Interviewer: This site on Acidithiobacillus DsbG, a thiol:disulfide interchange protein, mixes greasy helical surfaces with a strand edge and polar loops. How can a nanobody cover the greasy parts and still satisfy polar groups that lose their water?

The target sequence is: MDPNCIWCHRFYEKAMPLVRSGKLHLRVALVGYLKPTSAAKAAAILAAENPAQALAFDESHFNVITEEGGIRPDYQAPLAIRRAVSDNTQLLAETGEEATPTLLYYTKAKRWHLQHGLGLLGLHNILATIA

The starting nanobody is: EVQLVESGGGVVQPGGSLRLSCAASGFTISDYVMYWYRQAAGIERELIAYIFDESSTRYVDSVKGRFTISRDNSENTMYLQMNSLRAEDTGLYYCARSSSPLGLVDIVIGEDLHWGQGTLVTVSS

Structure prediction before any mutation:
């Protein structure tokens, strides 16, 4: 996910009720390429005492008009964190398309599926095929 | 298997020093955020320090300037150098690892860290 991605924000809003109910386990790799502030916002989330709460703050304060996450960028984040964001961004590029959100899930057919974006049916289609 | 084993605890006089070690196995410590916690009798565990890398460390106010967190990546071991020890520093000291590697966020309600068993530090005259 990129902190400034409106499609990541829409996914997050739809996924979180399922996470809270225990129907979905969600692990997020943060990337930073969509906007000049994206990497520093990703770093602010990852360097927080509670990264899951920091991500929730970014998404609950998301500005849908400007397409910007609500967390304050951290340009002084630990080098290890800034490198982790850069490595995630490079890994996303290596999947053949820089799309956010990009999803990786294990299917009922016992195969891993990589999906760039949400597709036509979005989360509904993923939930129907996820194991 | 993820294991964290603390050592270096003991009895020391006020104003003394101790060096705690946290030996890690089953993972590479440089890939995670590493923590020191302590627990005094009758109190919940409290975070005292954590480390992202050799130049990026954080401390609570009660230990700033007295305690130093560090690590040796070649030995896969984290340390806590404790100086100017006080009676209120008495407690069980735990090392812990973040649930996810650097760069990942695990969104789980009620998520726990990976904990060691603890090492006892007693500061008494």
């Amino acid at each position: 996910m990129d902190p400034n991605c409106i499609w990541c924000h829409r996914f997050y809003e739809k996924a979180m009720p399922l996470v809270r109910s225990g129907k979905l386990h969600l692990r997020v790799a943060l990337v930073g390429y969509l906007k000049p502030t994206s990497a520093a916002k990703a770093a602010a989330i990852l360097a927080a005492e509670n990264p899951a709460q920091a991500l929730a703050f970014d998404e609950s304060h998301f500005n849908v008009i400007t397409e910007e996450g609500g967390i304050r960028p951290d340009y002084q984040a630990p080098l290890a964190i800034r490198r982790a964001v850069s490595d995630n961004t490079q890994l996303l590029a290596e999947t053949g398309e820089e799309a956010t959100p990009t999803l990786l899930y294990y299917t009922k057919a016992k195969r891993w599926h990589l999906q760039h974006g949400l597709g036509l049916l979005g989360l509904h289609n993923i939930l129907a095929t996820i194991a | 298997e993820v294991q964290l084993v603390e050592s270096g605890g003991g009895v020391v006089q006020p104003g003394g020093s101790l060096r705690l070690s946290c030996a890690a196995s089953g993972f590479t410590i440089s890939d995670y955020v590493m923590y020191w916690y302590r627990q005094a009798a009758g109190i919940e565990r409290e975070l005292i320090a954590y480390i992202f890398d050799e130049s990026s460390t954080r401390y609570v106010d009660s230990v700033k300037g007295r305690f130093t967190i560090s690590r040796d990546n070649s030995e896969n071991t984290m340390y806590l150098q404790m100086n100017s020890l006080r009676a209120e520093d008495t407690g069980l000291y735990y090392c812990a690892r973040s649930s996810s590697p650097l760069g990942l966020v695990d969104i789980v309600i009620g998520e726990d860290l990976h904990w060691g068993q603890g090492t006892l530090v007693t500061v008494s005259s």

Designer: All structures and binding outcomes here are computed predictions, with nothing measured. Numbering runs sequentially along each chain, without an antibody scheme. Each mutant is compared with the parent sequence, the best design up to that point.

Interviewer: Suppose the binder takes Y35R and I107T. Y35 in CDR1 has no steady contact, while I107 in CDR3 touches target M16, L26, V28 and L55 and pairs backbones with L26. Is that an upgrade?

Designer: Yes, a predicted upgrade, and both mutations enter the parent sequence. R35 hydrogen-bonds to the backbone of target E49. T107 keeps the pairing and the M16 and L26 contacts, and its hydroxyl also bonds to the L26 backbone. Either new bond could contribute.

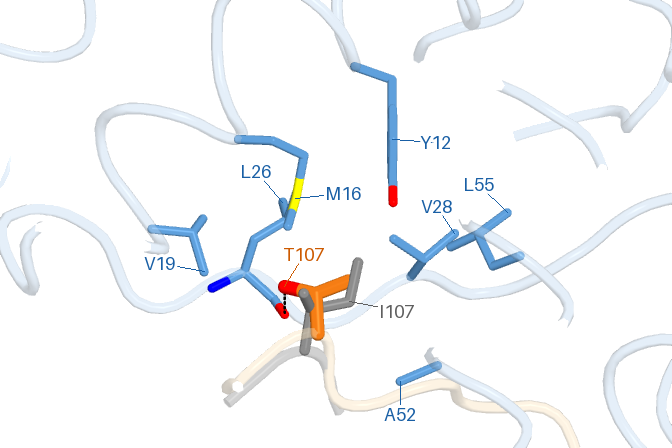
I107T is shown with the old side chain gray, the new one orange, and target residues including M16, L26 and V28 blue. These views use one predicted model apiece and draw its polar contacts as dashes; only those that persist from model to model count as bonds in the text.

Interviewer: S56 in CDR2 rests against target P78. Does S56G reduce affinity?

Designer: No, predicted affinity increases, and G56 is carried forward. It only grazes P78, and binder V105 loses a contact with target L55, so contacts don't explain the gain. Perhaps glycine lets the loop turn more comfortably.

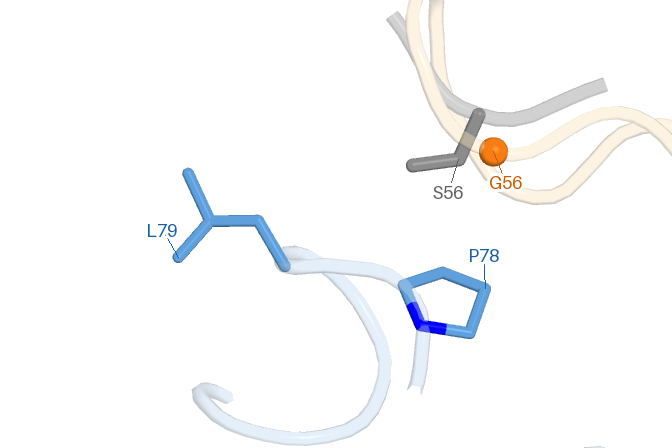
S56G is shown beside target P78 and L79.

Interviewer: What is your verdict on G56N with V108Y? G56 has that faint contact with target P78, and V108 in CDR3 just brushes target H25.

Designer: A large hindrance to predicted binding. N56 settles against P78, Y108 still scarcely reaches H25, and binder R58 loses its bonds to target A47 and D74. Losing glycine's flexibility or adding a bulky ring might be responsible, but the pair can't be separated.

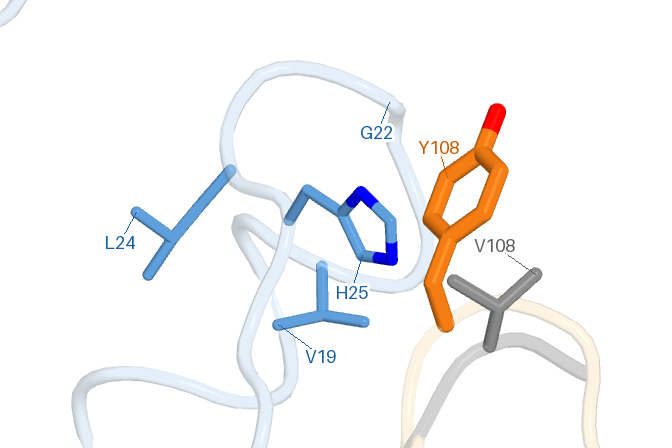
V108Y is shown near target V19, L24 and H25.

Interviewer: Say whether E54G with T107I hurts or helps. E54 in CDR2 has no steady contact, and T107 touches target M16 and L26, bonding to the latter's backbone.

Designer: It hurts predicted binding, so both are left behind. I107 reaches more of the target, adding V19, V28 and A52, but lacks the hydroxyl bond. That loss may matter, or another glycine may loosen CDR2 too much.

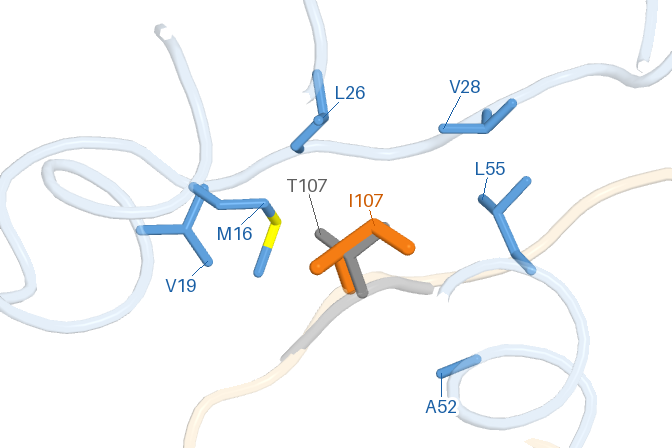
T107I is shown among target M16, V19, L26, V28 and A52.

Interviewer: In CDR3, the G103 backbone bonds to target N88. V105 pairs backbones with target V28 and touches L30, P51 and A52. In what direction would G103F with V105M move binding?

Designer: Predicted binding stays put, as does the parent sequence. F103 keeps the N88 bond, which needs no particular side chain. M105 keeps the pairing and extends to target I45, L46 and L55. This hydrophobic pocket seems to accept a longer side chain without an evident reward.

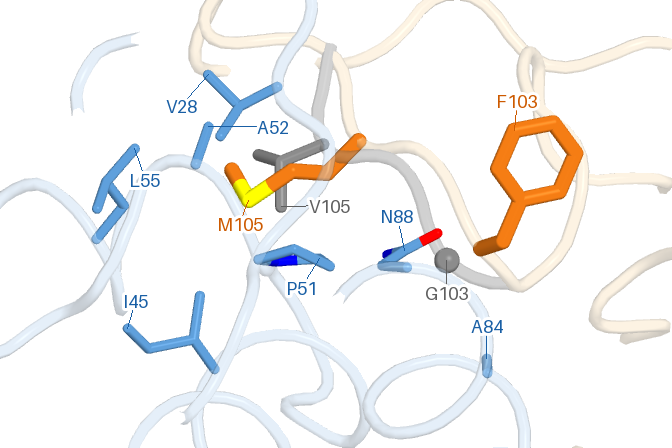
V105M and G103F are shown with target V28, I45, P51, L55 and N88.

Interviewer: L102 in CDR3 skims A80, I81 and A84 on a target helix. Would L102H be an upgrade?

Designer: No, the prediction is more of a wash, and leucine stays. H102 sits more closely against A80 and I81, but this position probably lies at the rim, where a little extra contact is worth little.

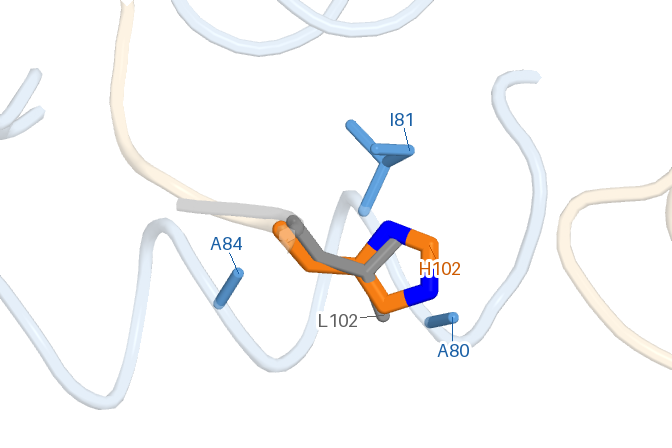
L102H is shown beside target A80, I81 and A84.

Interviewer: Binder L104 lies against A29 on the target strand. Does L104F reduce affinity?

Designer: No, predicted affinity seems steady, and the mutation isn't kept. The ring touches target R27 as well as A29, and binder G103 gains a backbone bond to target L30. Leucine may already cover enough of this surface.

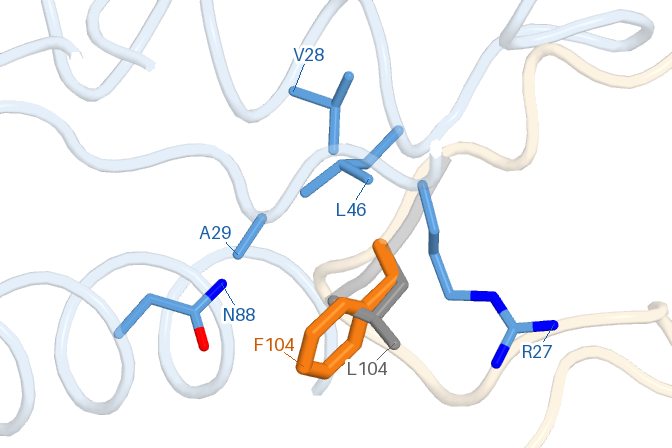
L104F is shown with target R27, V28 and A29.

Interviewer: Is L102I with T107L a help, a hindrance or neither? Binder L102 only skims the target helix, while T107 contacts target M16 and L26 and supplies the hydroxyl bond.

Designer: Neither, by prediction, so the parent sequence stands. I102 rests on target A80 and I81. L107 keeps the backbone pairing and touches target L26, V28, A52 and L55. Added hydrophobic contact may offset the missing hydroxyl.

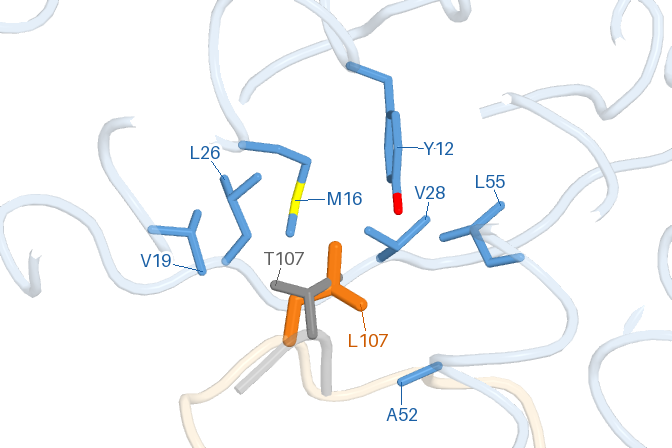
T107L is shown among target L26, V28, A52 and L55.

Interviewer: Binder V105 sits against target L30, P51 and A52, while I109, further along CDR3, has no steady partner. Which way would V105L with I109E move binding?

Designer: Neither way in the prediction, and neither is retained. L105 preserves the pairing with target V28 and reaches L46 and L55, while E109 merely brushes target Q53. Again the pocket appears to tolerate a larger nonpolar residue.

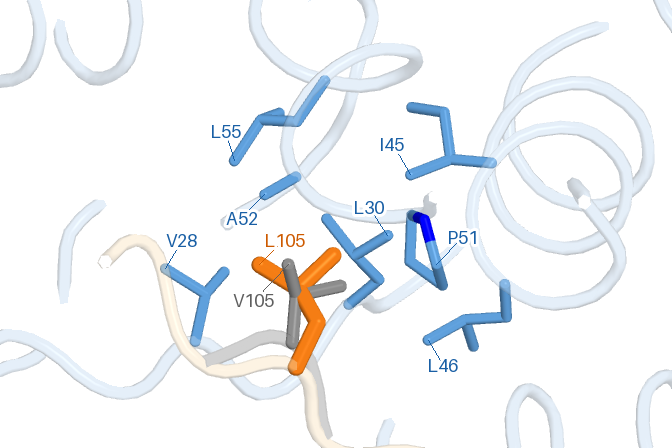
V105L is shown among target V28, L30, L46, P51 and L55.

Interviewer: Suppose L104I comes with T107M, replacing the leucine on target A29 and the threonine on target M16 and L26. An upgrade?

Designer: No, a computed wash, leaving the parent sequence unchanged. I104 still touches A29, and M107 spreads across target Y12, M16, L26, A52 and L55 with the pairing intact. Binder R58 loses its bonds to target A47 and D74 here too, so that loss alone is unlikely to explain the drop with G56N and V108Y.

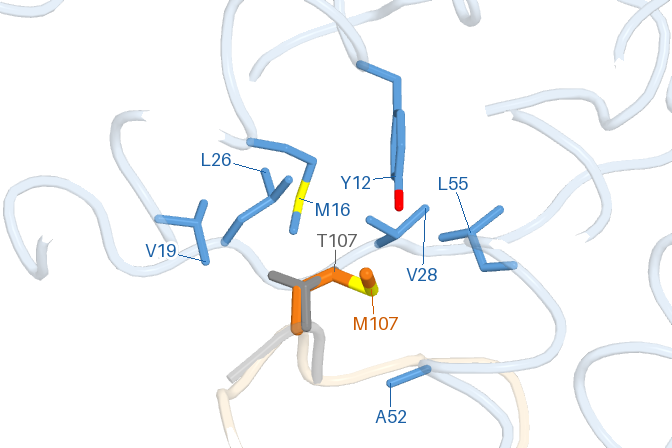
T107M is shown with target Y12, M16, L26, A52 and L55.

Interviewer: D106 in CDR3 hydrogen-bonds to target H25 and forms a salt bridge with target R27. Does D106K reduce affinity?

Designer: Yes, predicted affinity falls sharply, so aspartate stays. K106 puts a positive charge near R27, and binder T107 loses its packing against target L26. This single mutation most likely costs so much because it turns attraction into repulsion.

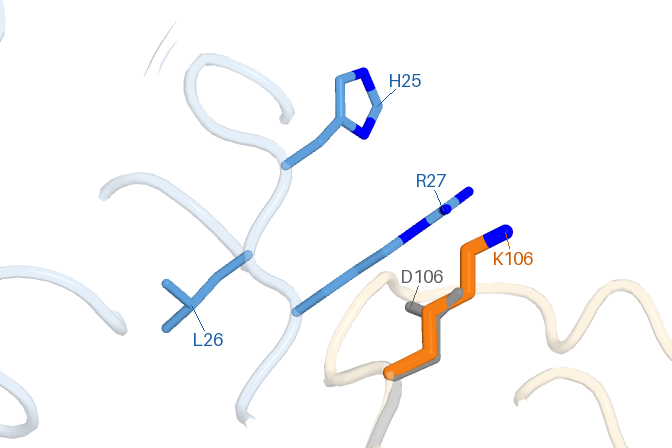
D106K is shown beside target H25, L26 and R27.

Interviewer: What is the verdict on L102F with V105G? Binder L102 lightly touches target A80, I81 and A84, and V105 occupies the pocket by target L30, P51 and A52.

Designer: A severe predicted hindrance, and both are dropped. The mutant has no reliable placement on the target, so there are no new contacts to read. I suspect glycine empties the pocket and loosens the paired backbone, although F102 could contribute.

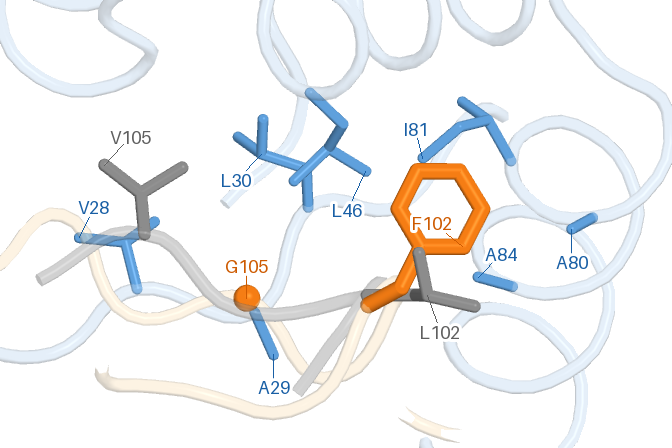
V105G and L102F are laid onto the parent sequence's pose, near target V28, L30, A80 and I81.

Interviewer: Does V105Q with V108L hurt or help? That replaces the same pocket valine, along with the valine that grazes target H25.

Designer: It hurts predicted binding badly, and the parent sequence stands. Again no trustworthy complex emerges. Since mutants with methionine or leucine at 105 hold steady, burying glutamine's polar amide is a likelier problem than its size, though V108L isn't cleared.

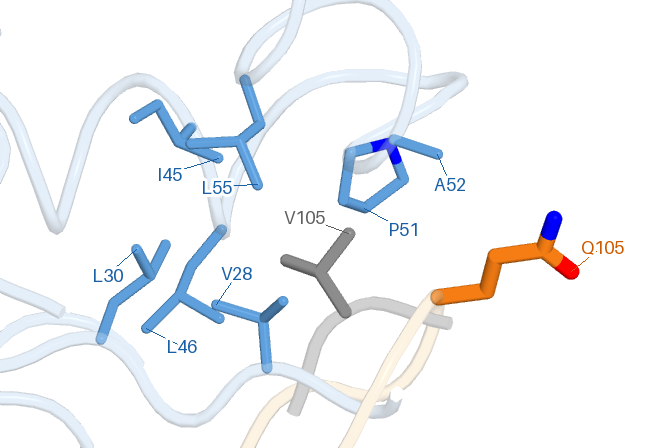
V105Q is shown with target V28, L30, P51 and A52.

Interviewer: D53 in CDR2 touches target A80 and hydrogen-bonds to the backbone of L79 and A80. In what direction would D53I move binding?

Designer: Steeply downward in the prediction, with no dependable binding arrangement, so D53 stays. Those target residues begin a helix, where free backbone NH groups suit a carboxylate. Isoleucine can't accept their hydrogen bonds, which probably removes an anchor.

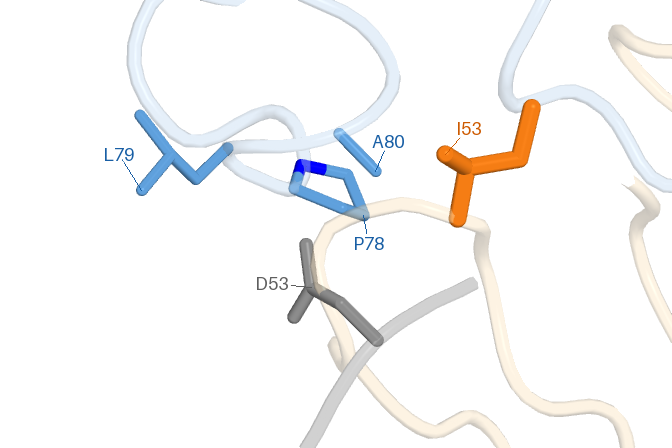
D53I is laid onto the parent sequence's pose, beside target P78, L79 and A80.

Interviewer: Y50 in CDR2 leans on target E49, and binder V108 hardly reaches target H25. Would Y50R with V108Q be an upgrade?

Designer: Yes, a predicted upgrade, and both are kept. R50 still touches E49 and bonds to the backbone of target A47 and A48, while Q108 rests against H25. Binder R58 shifts from target A47 and D74 to bond with the Q76 backbone and touch P78. Arginine plausibly suits the loop's exposed carbonyls, but either mutation could supply the gain.

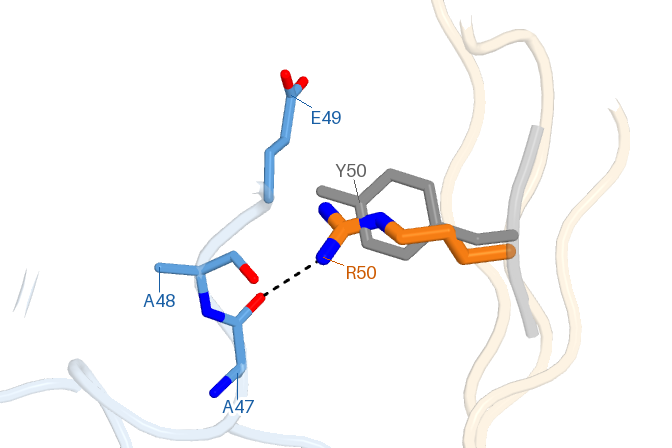
Y50R is shown beside target A47, A48 and E49.

Interviewer: Which design comes out best overall?

Designer: That mutant, which carries Y35R, Y50R, S56G, I107T and V108Q. Its predicted binding is far better than the starting design's, and its interface is modelled with confidence.

Its sequence is: EVQLVESGGGVVQPGGSLRLSCAASGFTISDYVMRWYRQAAGIERELIARIFDESGTRYVDSVKGRFTISRDNSENTMYLQMNSLRAEDTGLYYCARSSSPLGLVDTQIGEDLHWGQGTLVTVSS

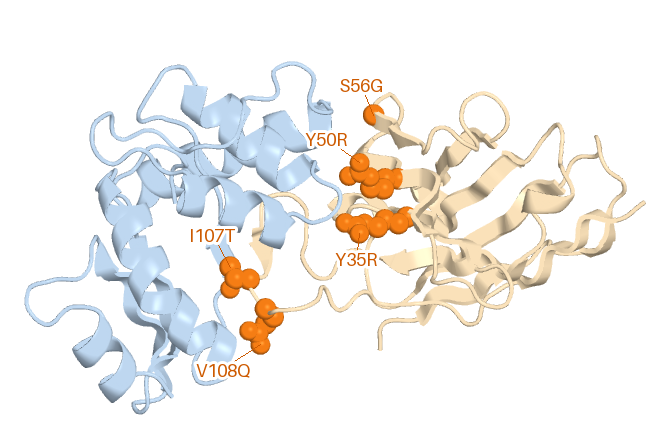
The whole final complex is shown with the target pale blue, the binder pale orange, and side chains that differ from the start as orange spheres.

Interviewer: So what does this target want from a binder?

Designer: The predictions favor a CDR3 that runs along the target's strand edge, with binder positions 105 and 107 pairing backbones with target V28 and L26. Position 105 appears to need a nonpolar side chain, and valine is enough. Position 106 favors aspartate opposite target R27. Threonine at 107 offers an extra hydrogen bond, though mutants with leucine or methionine there fare similarly.

In CDR2, they favor aspartate at 53 to meet the start of the target helix, and glycine at 56. Binder F52 covers target A47, P78 and I81, but no mutant tests it. Arginines at 35 and 50 bond to the target backbone from A47 to E49, and glutamine at 108 meets target H25, although each arrives with a partner mutation.

They argue against a positive charge at 106, a hydrophobic replacement at 53, and probably glycine or a polar residue at 105. Extra bulk from 102 to 105 brings no clear predicted gain. Once the pocket is occupied, the better prospect seems to be giving the target's exposed backbone suitable hydrogen-bond partners.